# Fitting a minibinder to a Holliday junction resolvase

A protein surface rich in arginine poses a chemical problem. Each arginine offers a positive charge, hydrogen-bond donors and a flat face, so a partner might meet it with an acid, a neutral polar group or an aromatic ring. The site studied here, on a Holliday junction resolvase, mixed arginines from helices and loops with acidic residues and exposed aromatic rings. The binder was a 92-residue miniprotein. All structures and binding outcomes described here were computed predictions, not measurements.

Target sequence: MKRSFNRDEFVGSLDSRQKGARYERELARKFRAEGYDARRGQQYCGANGDADVVGLPGIHVEAKRVDRLQLQNAMDQAVRDARPGELPAVFHRKNNCKTLVTMRIDDWFKIYREWEAGNEVD

Starting binder: MSELNKDDYVWLDIGLYKGGELKVYGWALVPKDSKFAKRAVKKLAKLAKKHGATLSVEADPEVSEKALKKWAKKGPAKLRKIMKSFKKVLKQ

Backbone model:
Amino acid sequence: MKRSFNRDEFVGSLDSRQKGARYERELARKFRAEGYDARRGQQYCGANGDADVVGLPGIHVEAKRVDRLQLQNAMDQAVRDARPGELPAVFHRKNNCKTLVTMRIDDWFKIYREWEAGNEVD
Amino acid sequence: MSELNKDDYVWLDIGLYKGGELKVYGWALVPKDSKFAKRAVKKLAKLAKKHGATLSVEADPEVSEKALKKWAKKGPAKLRKIMKSFKKVLKQ
């Protein structure tokens, strides 16, 4: 009441030194902008084996913020960690680049066929 | 709705840590000068300290028009839910 908070006063005790954790928050905000109730999945209360970002229905998100990505290893991890019925996807970004999403080709076609079918409506 | 400006808003990501473990997590999109949000954060900080827990708050001003339209009006409700969750976990 006596003084208003500014943006700096909202910053609390937070260790943001890990580049990966910062990227996961960035992804969650991007998913929220698309309308999804998304958040980071790490050490979620009562949760075990959470994706790096949760709240994107049907997708297991593996998030990688590195300049030199071992993409096959990241995909293998996403496949192992995905729950039954989820499509594993690696969201990854290099310095000074936009985020890219990588999926196995068969999983990508599951999405593509639904999008294509929607475009046939007149 | 035409009165909402994305530059007046900020994301808040709020976490409660106890014993080094994240016990409660929530987020909200709120005005930068929100008295309600500031009072809520102060109350959460006092509650966390009283129970030997740590409050984590991250603020991010990168707000898109799409996000503003989707989440701005839900901010108070999301903050109330976070406060309720904190009280529940800390009283166990």

Each design was made from, and compared with, the best one so far, called the reference.

## The surface around target Arg32 and Asp37

The first design, W27A, scored below the starting reference. Binder Trp27, on strand 2, had rested against target Arg32 and Asp37 and hydrogen-bonded to Asp37 and the backbone of Ala38. Alanine's methyl group offers neither a broad face nor a hydrogen-bond donor, and the calculation found no reliable placement for the binder.

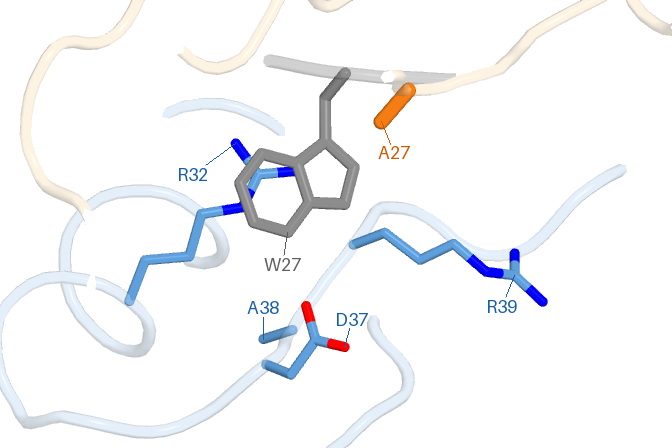
W27A beside target Arg32, Asp37, Ala38 and Arg39, with the old side chain gray, the new one orange and target residues blue. Dashes in these pictures mark polar contacts in a single prediction; some don't hold up in repeat predictions, and the text doesn't count them.

W27E was also computed to be unfavorable, with an uncertain binding mode. Glutamate might in principle pair with target Arg32, but it lacks the indole ring and could be repelled by target Asp37.

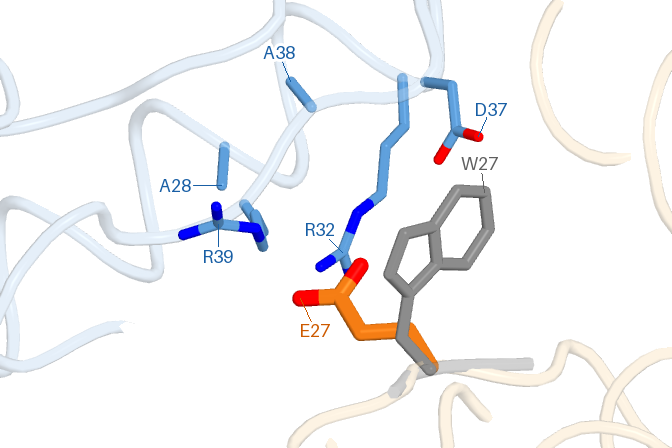
W27E laid onto the reference pose, near target Arg32, Asp37, Ala38 and Arg39.

On binder helix 2, W71Q came out behind in the prediction. Trp71 had hydrogen-bonded to the backbone of target Arg32 and lain against Arg32, Tyr36 and Asp37. Glutamine can still donate a hydrogen bond, so the failure to settle on a placement suggested that the ring's size and shape mattered.

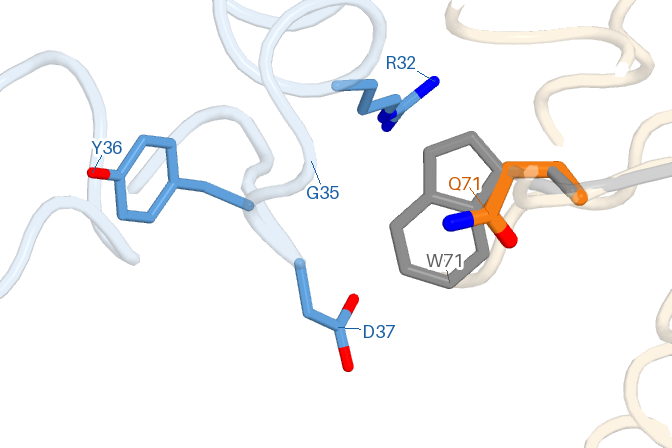
W71Q laid onto the reference pose, near target Arg32, Gly35, Tyr36 and Asp37.

W27T was predicted to bind more weakly and likewise gave no trustworthy complex. Threonine suits a strand and carries a hydroxyl, but it is short. Like alanine and glutamate, it probably could not span target Arg32 and Asp37 as tryptophan had.

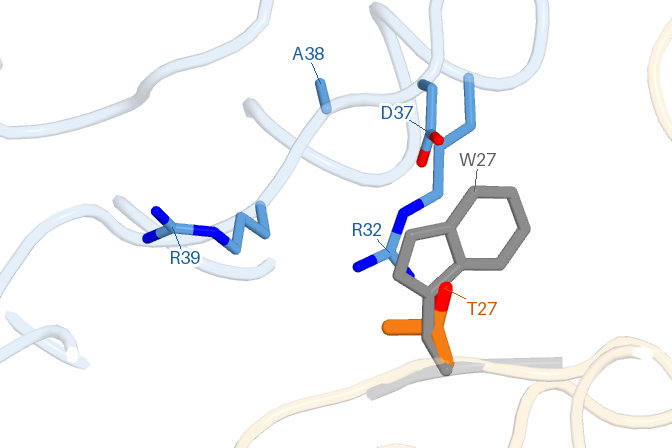
W27T laid onto the reference pose, near target Arg32, Asp37, Ala38 and Arg39.

## The binder's sheet and neighboring helix

The pair K23R and E58Q scored far above the reference and replaced it. On binder strand 2, Lys23 had only grazed target Cys45, whereas Arg23 lay against Tyr44, an arrangement suited to a flat guanidinium group. On strand 3, Gln58 kept contact with target Arg25 but gave up the salt bridge made by Glu58.

Elsewhere, binder Leu22 gained a hydrogen bond between its backbone and that of target Gln43, binder Tyr25 gained a backbone hydrogen bond to target Gln42, and binder Ala59 reached target Phe5. Binder Lys66 lost its packing against target Glu34. Better seating of strand 2 may explain the gain, although neither mutation could be credited alone.

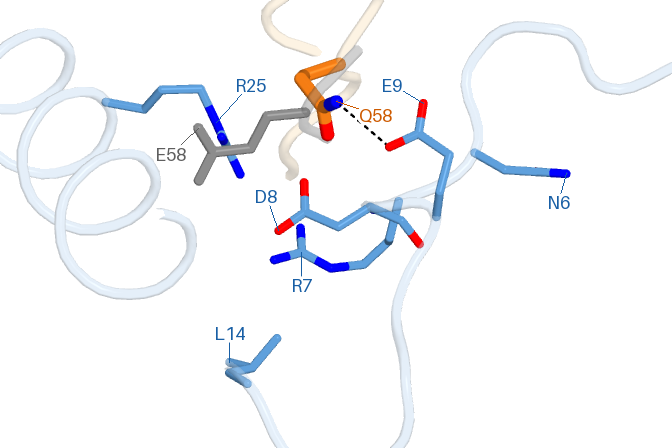
E58Q with target Arg25 and the nearby Arg7, Asp8 and Glu9.

Combining W27A with Q58E was strongly disfavored by the calculation, and the binder's position became uncertain. Restoring an acid beside target Arg25 did not make up for removing the indole from Arg32 and Asp37. Since W27A had already been unfavorable alone, this design said little about binder position 58.

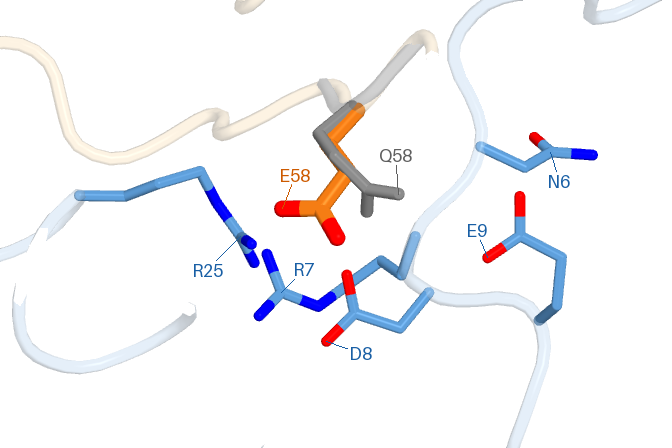
Q58E laid onto the reference pose, near target Arg25, Arg7, Asp8 and Glu9.

R23K with V24A came out far behind in the prediction. Binder Arg23 had met target Tyr44 and binder Val24 had brushed Gln42, but neither replacement held a consistent contact. The binder also lost the backbone bond from Leu22 to target Gln43, along with the contacts of Asp13 with target Arg25 and Tyr25 with target Arg40. Lysine lacks arginine's flat end and alanine favors strands less than valine, so either could have loosened strand 2.

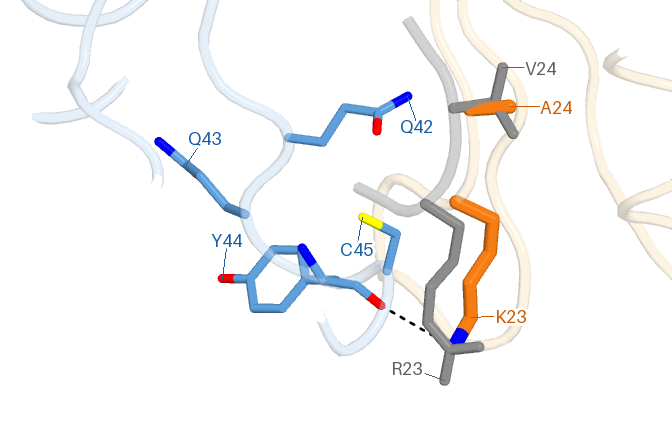
R23K and V24A opposite target Gln42, Gln43, Tyr44 and Cys45.

A67P and K78F, both on binder helix 2, were together predicted to bind much more weakly, with no dependable docking. Ala67 had sat against target Ala33, and Lys78 had formed a salt bridge with target Asp37. Proline tends to disrupt helices and phenylalanine cannot make an ion pair, so both were plausible causes.

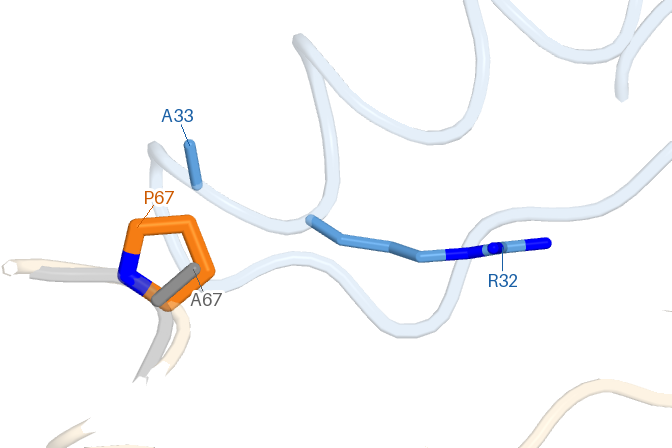
A67P laid onto the reference pose, near target Arg32 and Ala33.

## Strand 2 and the target loop from Arg39 to Cys45

The design carrying E21S and S64D scored below the reference. Binder Glu21 had skimmed target Gln43, Tyr44 and Cys45, while Ser21 skimmed only Tyr44. Binder loop position 64 stayed in marginal contact with target Ala33. The larger changes were indirect: binder Leu22 and Tyr25 lost their backbone bonds to target Gln43 and Gln42, and binder Asp13 left target Arg25.

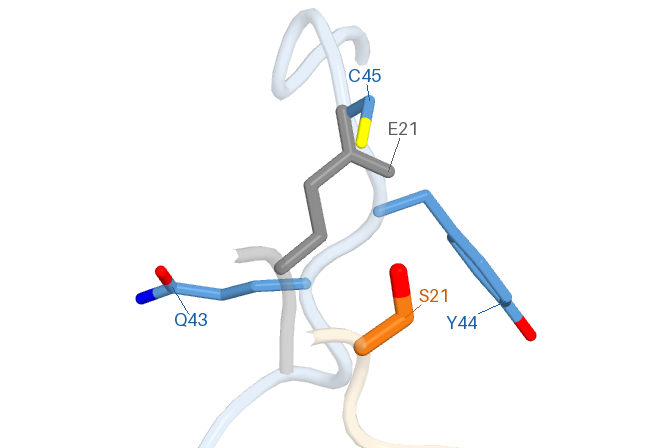
E21S beside target Gln43, Tyr44 and Cys45.

E21K alone was computed to be strongly unfavorable, leaving the binding mode unresolved. The light contacts of binder Glu21 did not explain so large an effect. Reversing a charge near an arginine-rich surface may have introduced repulsion.

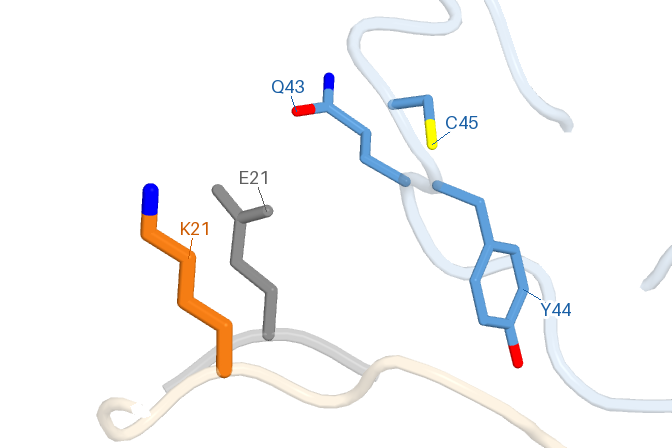
E21K beside target Gln43, Tyr44 and Cys45.

E21G with P61E was favored by the calculation and became the reference. Binder Glu21 had been at the fringe of target Gln43 to Cys45, and the loop residue Pro61 at the fringe of target Arg7 and Arg29. Neither new residue made a lasting contact, and binder Ala59 lost target Phe5, so contacts did not account for the gain. Glycine may have relaxed the strand, or Glu61 may have attracted the arginines from a distance.

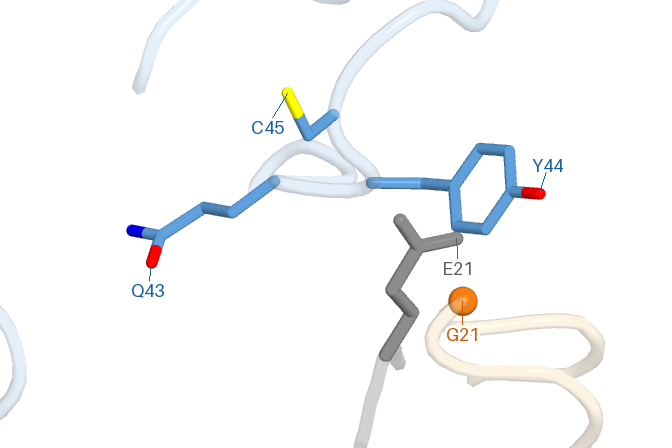
E21G beside target Gln43, Tyr44 and Cys45.

Y25L came out ahead in the prediction and was carried forward too. Binder Tyr25 had leaned on target Arg39 and Arg40, whereas Leu25 had no persistent partner. Its neighbors gained instead: binder Arg23 lay against target Tyr44 once more, and binder Val24 both packed against target Gln42 and formed a backbone hydrogen bond to it. The smaller side chain perhaps let the strand settle closer to the target loop.

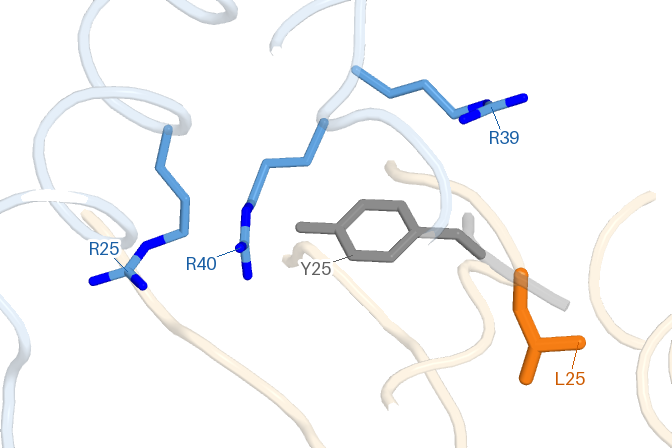
Y25L near target Arg25, Arg39 and Arg40.

## Contacts across the binder's helices and strands

D33N with W71N scored far below this reference, and the complex could not be modelled reliably. Binder Asp33, in a loop, had no regular target partner. Trp71 had covered target Arg32, Gly35, Tyr36 and Asp37, making its replacement by a small amide the likelier cause, in line with W71Q.

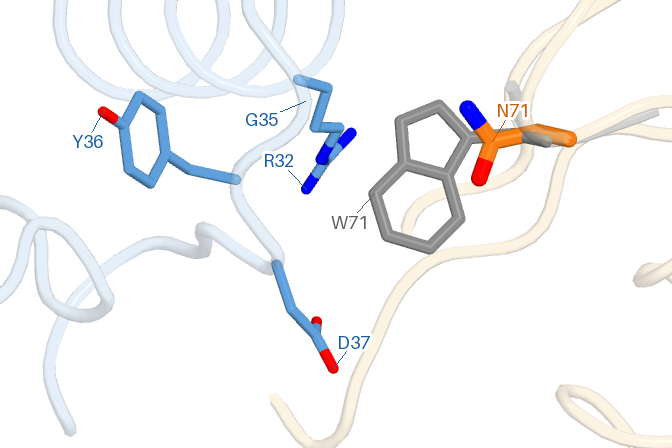
W71N laid onto the reference pose, near target Arg32, Gly35, Tyr36 and Asp37.

G21K with L25Y was predicted to bind far more weakly. Binder Gly21 had at most brushed target Gln43 and Tyr44, and Lys21 found no stable partner. Tyr25 regained target Arg39, but binder Leu22 lost its backbone bond to target Gln43, and Val24 lost both its bond and its packing with target Gln42. The two mutations' shares were unknown, though each agreed with an earlier single mutation at its position.

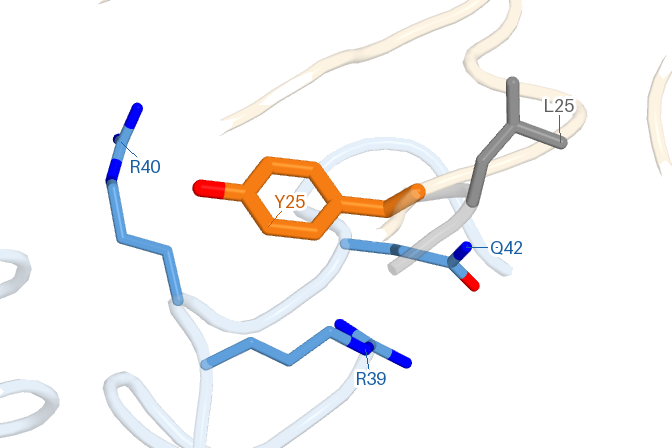
L25Y near target Arg39, Arg40 and Gln42.

The calculation strongly disfavored K38R with W71D and gave no credible placement. Lys38, on binder helix 1, had lain against target Ser4 and Phe5, and arginine preserved its charge. Asp71 was the more drastic change, removing the ring and presumably putting an acid near target Asp37.

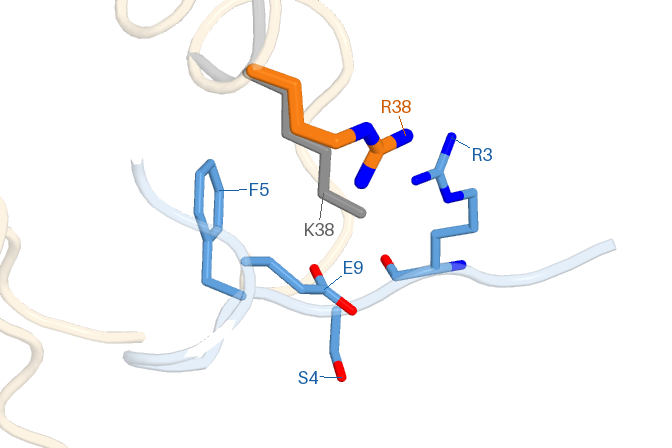
K38R laid onto the reference pose, near target Arg3, Ser4, Phe5 and Glu9.

W27T with D60S came out far behind in the prediction, again without a settled binding mode. Besides removing the indole from target Arg32 and Asp37, it neutralized Asp60 on binder strand 3, which had formed salt bridges with target Arg25 and Arg29. W27T was unfavorable alone, so the cost of D60S remained uncertain.

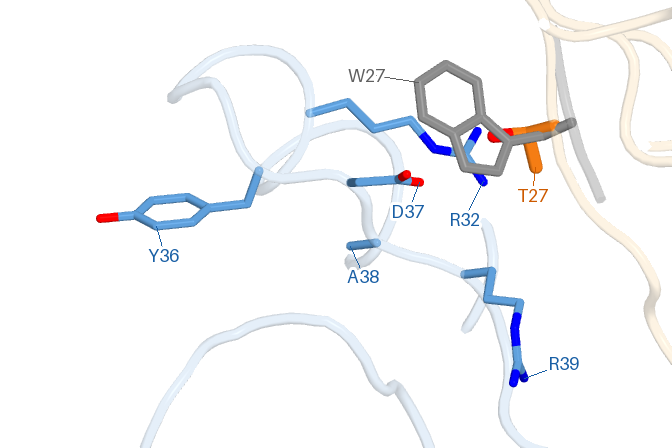
W27T laid onto the reference pose, near target Arg32, Tyr36, Asp37, Ala38 and Arg39.

A67V with W71M was computed to be highly unfavorable, and the docking was doubtful. Valine at binder position 67 may have crowded target Ala33 or strained the helix. Methionine, though hydrophobic, lacks the flat ring and NH group with which Trp71 had engaged target Arg32 and its neighbors.

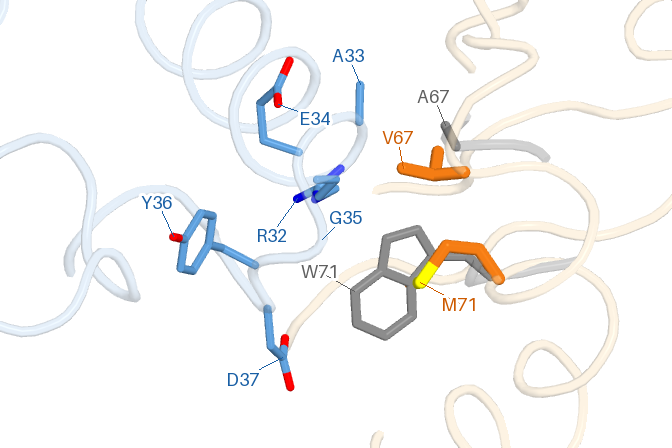
W71M and A67V laid onto the reference pose, near target Arg32, Ala33, Gly35, Tyr36 and Asp37.

## What the target asked of a binder

The best design carried E21G, K23R, Y25L, E58Q and P61E. It scored far above the starting binder, and its interface was modelled with confidence.

Final binder: MSELNKDDYVWLDIGLYKGGGLRVLGWALVPKDSKFAKRAVKKLAKLAKKHGATLSVQADEEVSEKALKKWAKKGPAKLRKIMKSFKKVLKQ

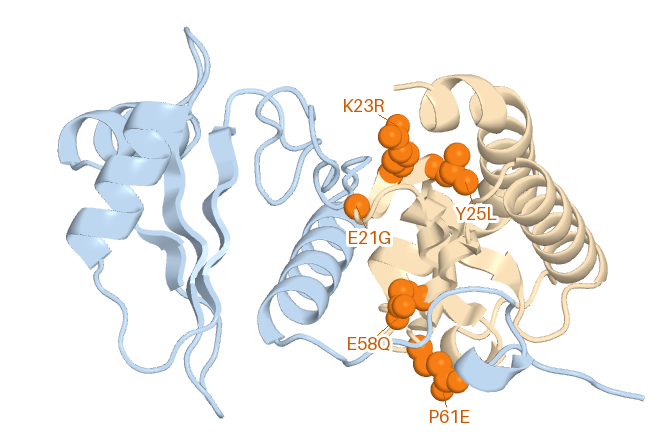
The final complex, with the target pale blue, the binder pale orange and side chains that differ from the start as orange spheres.

The predictions favored tryptophan at binder positions 27 and 71, each offering a broad ring and hydrogen bonding around target Arg32 and Asp37. Every design that replaced either scored lower. They also favored a strand 2 able to meet the target loop, with backbone bonds from binder Leu22 and Val24 to target Gln43 and Gln42, Arg23 against target Tyr44, and leucine rather than tyrosine at binder position 25. Arg23, Gln58, Gly21 and Glu61 entered in pairs, so their individual contributions were unresolved.

Other modelled contacts were not tested in isolation. Binder Asp13 and Asp60 paired with target arginines, and binder Lys66 and Lys78 with target Glu34 and Asp37. Binder Trp11 lay against target Arg29 and Arg32, the small Ala67 against target Ala33, and nonpolar residues such as Leu12, Val41 and Val57 against target Phe5 or Phe10.

The predictions argued against removing either indole, placing lysine at binder position 21, or keeping a side-chain contact at the expense of the backbone bonds along strand 2.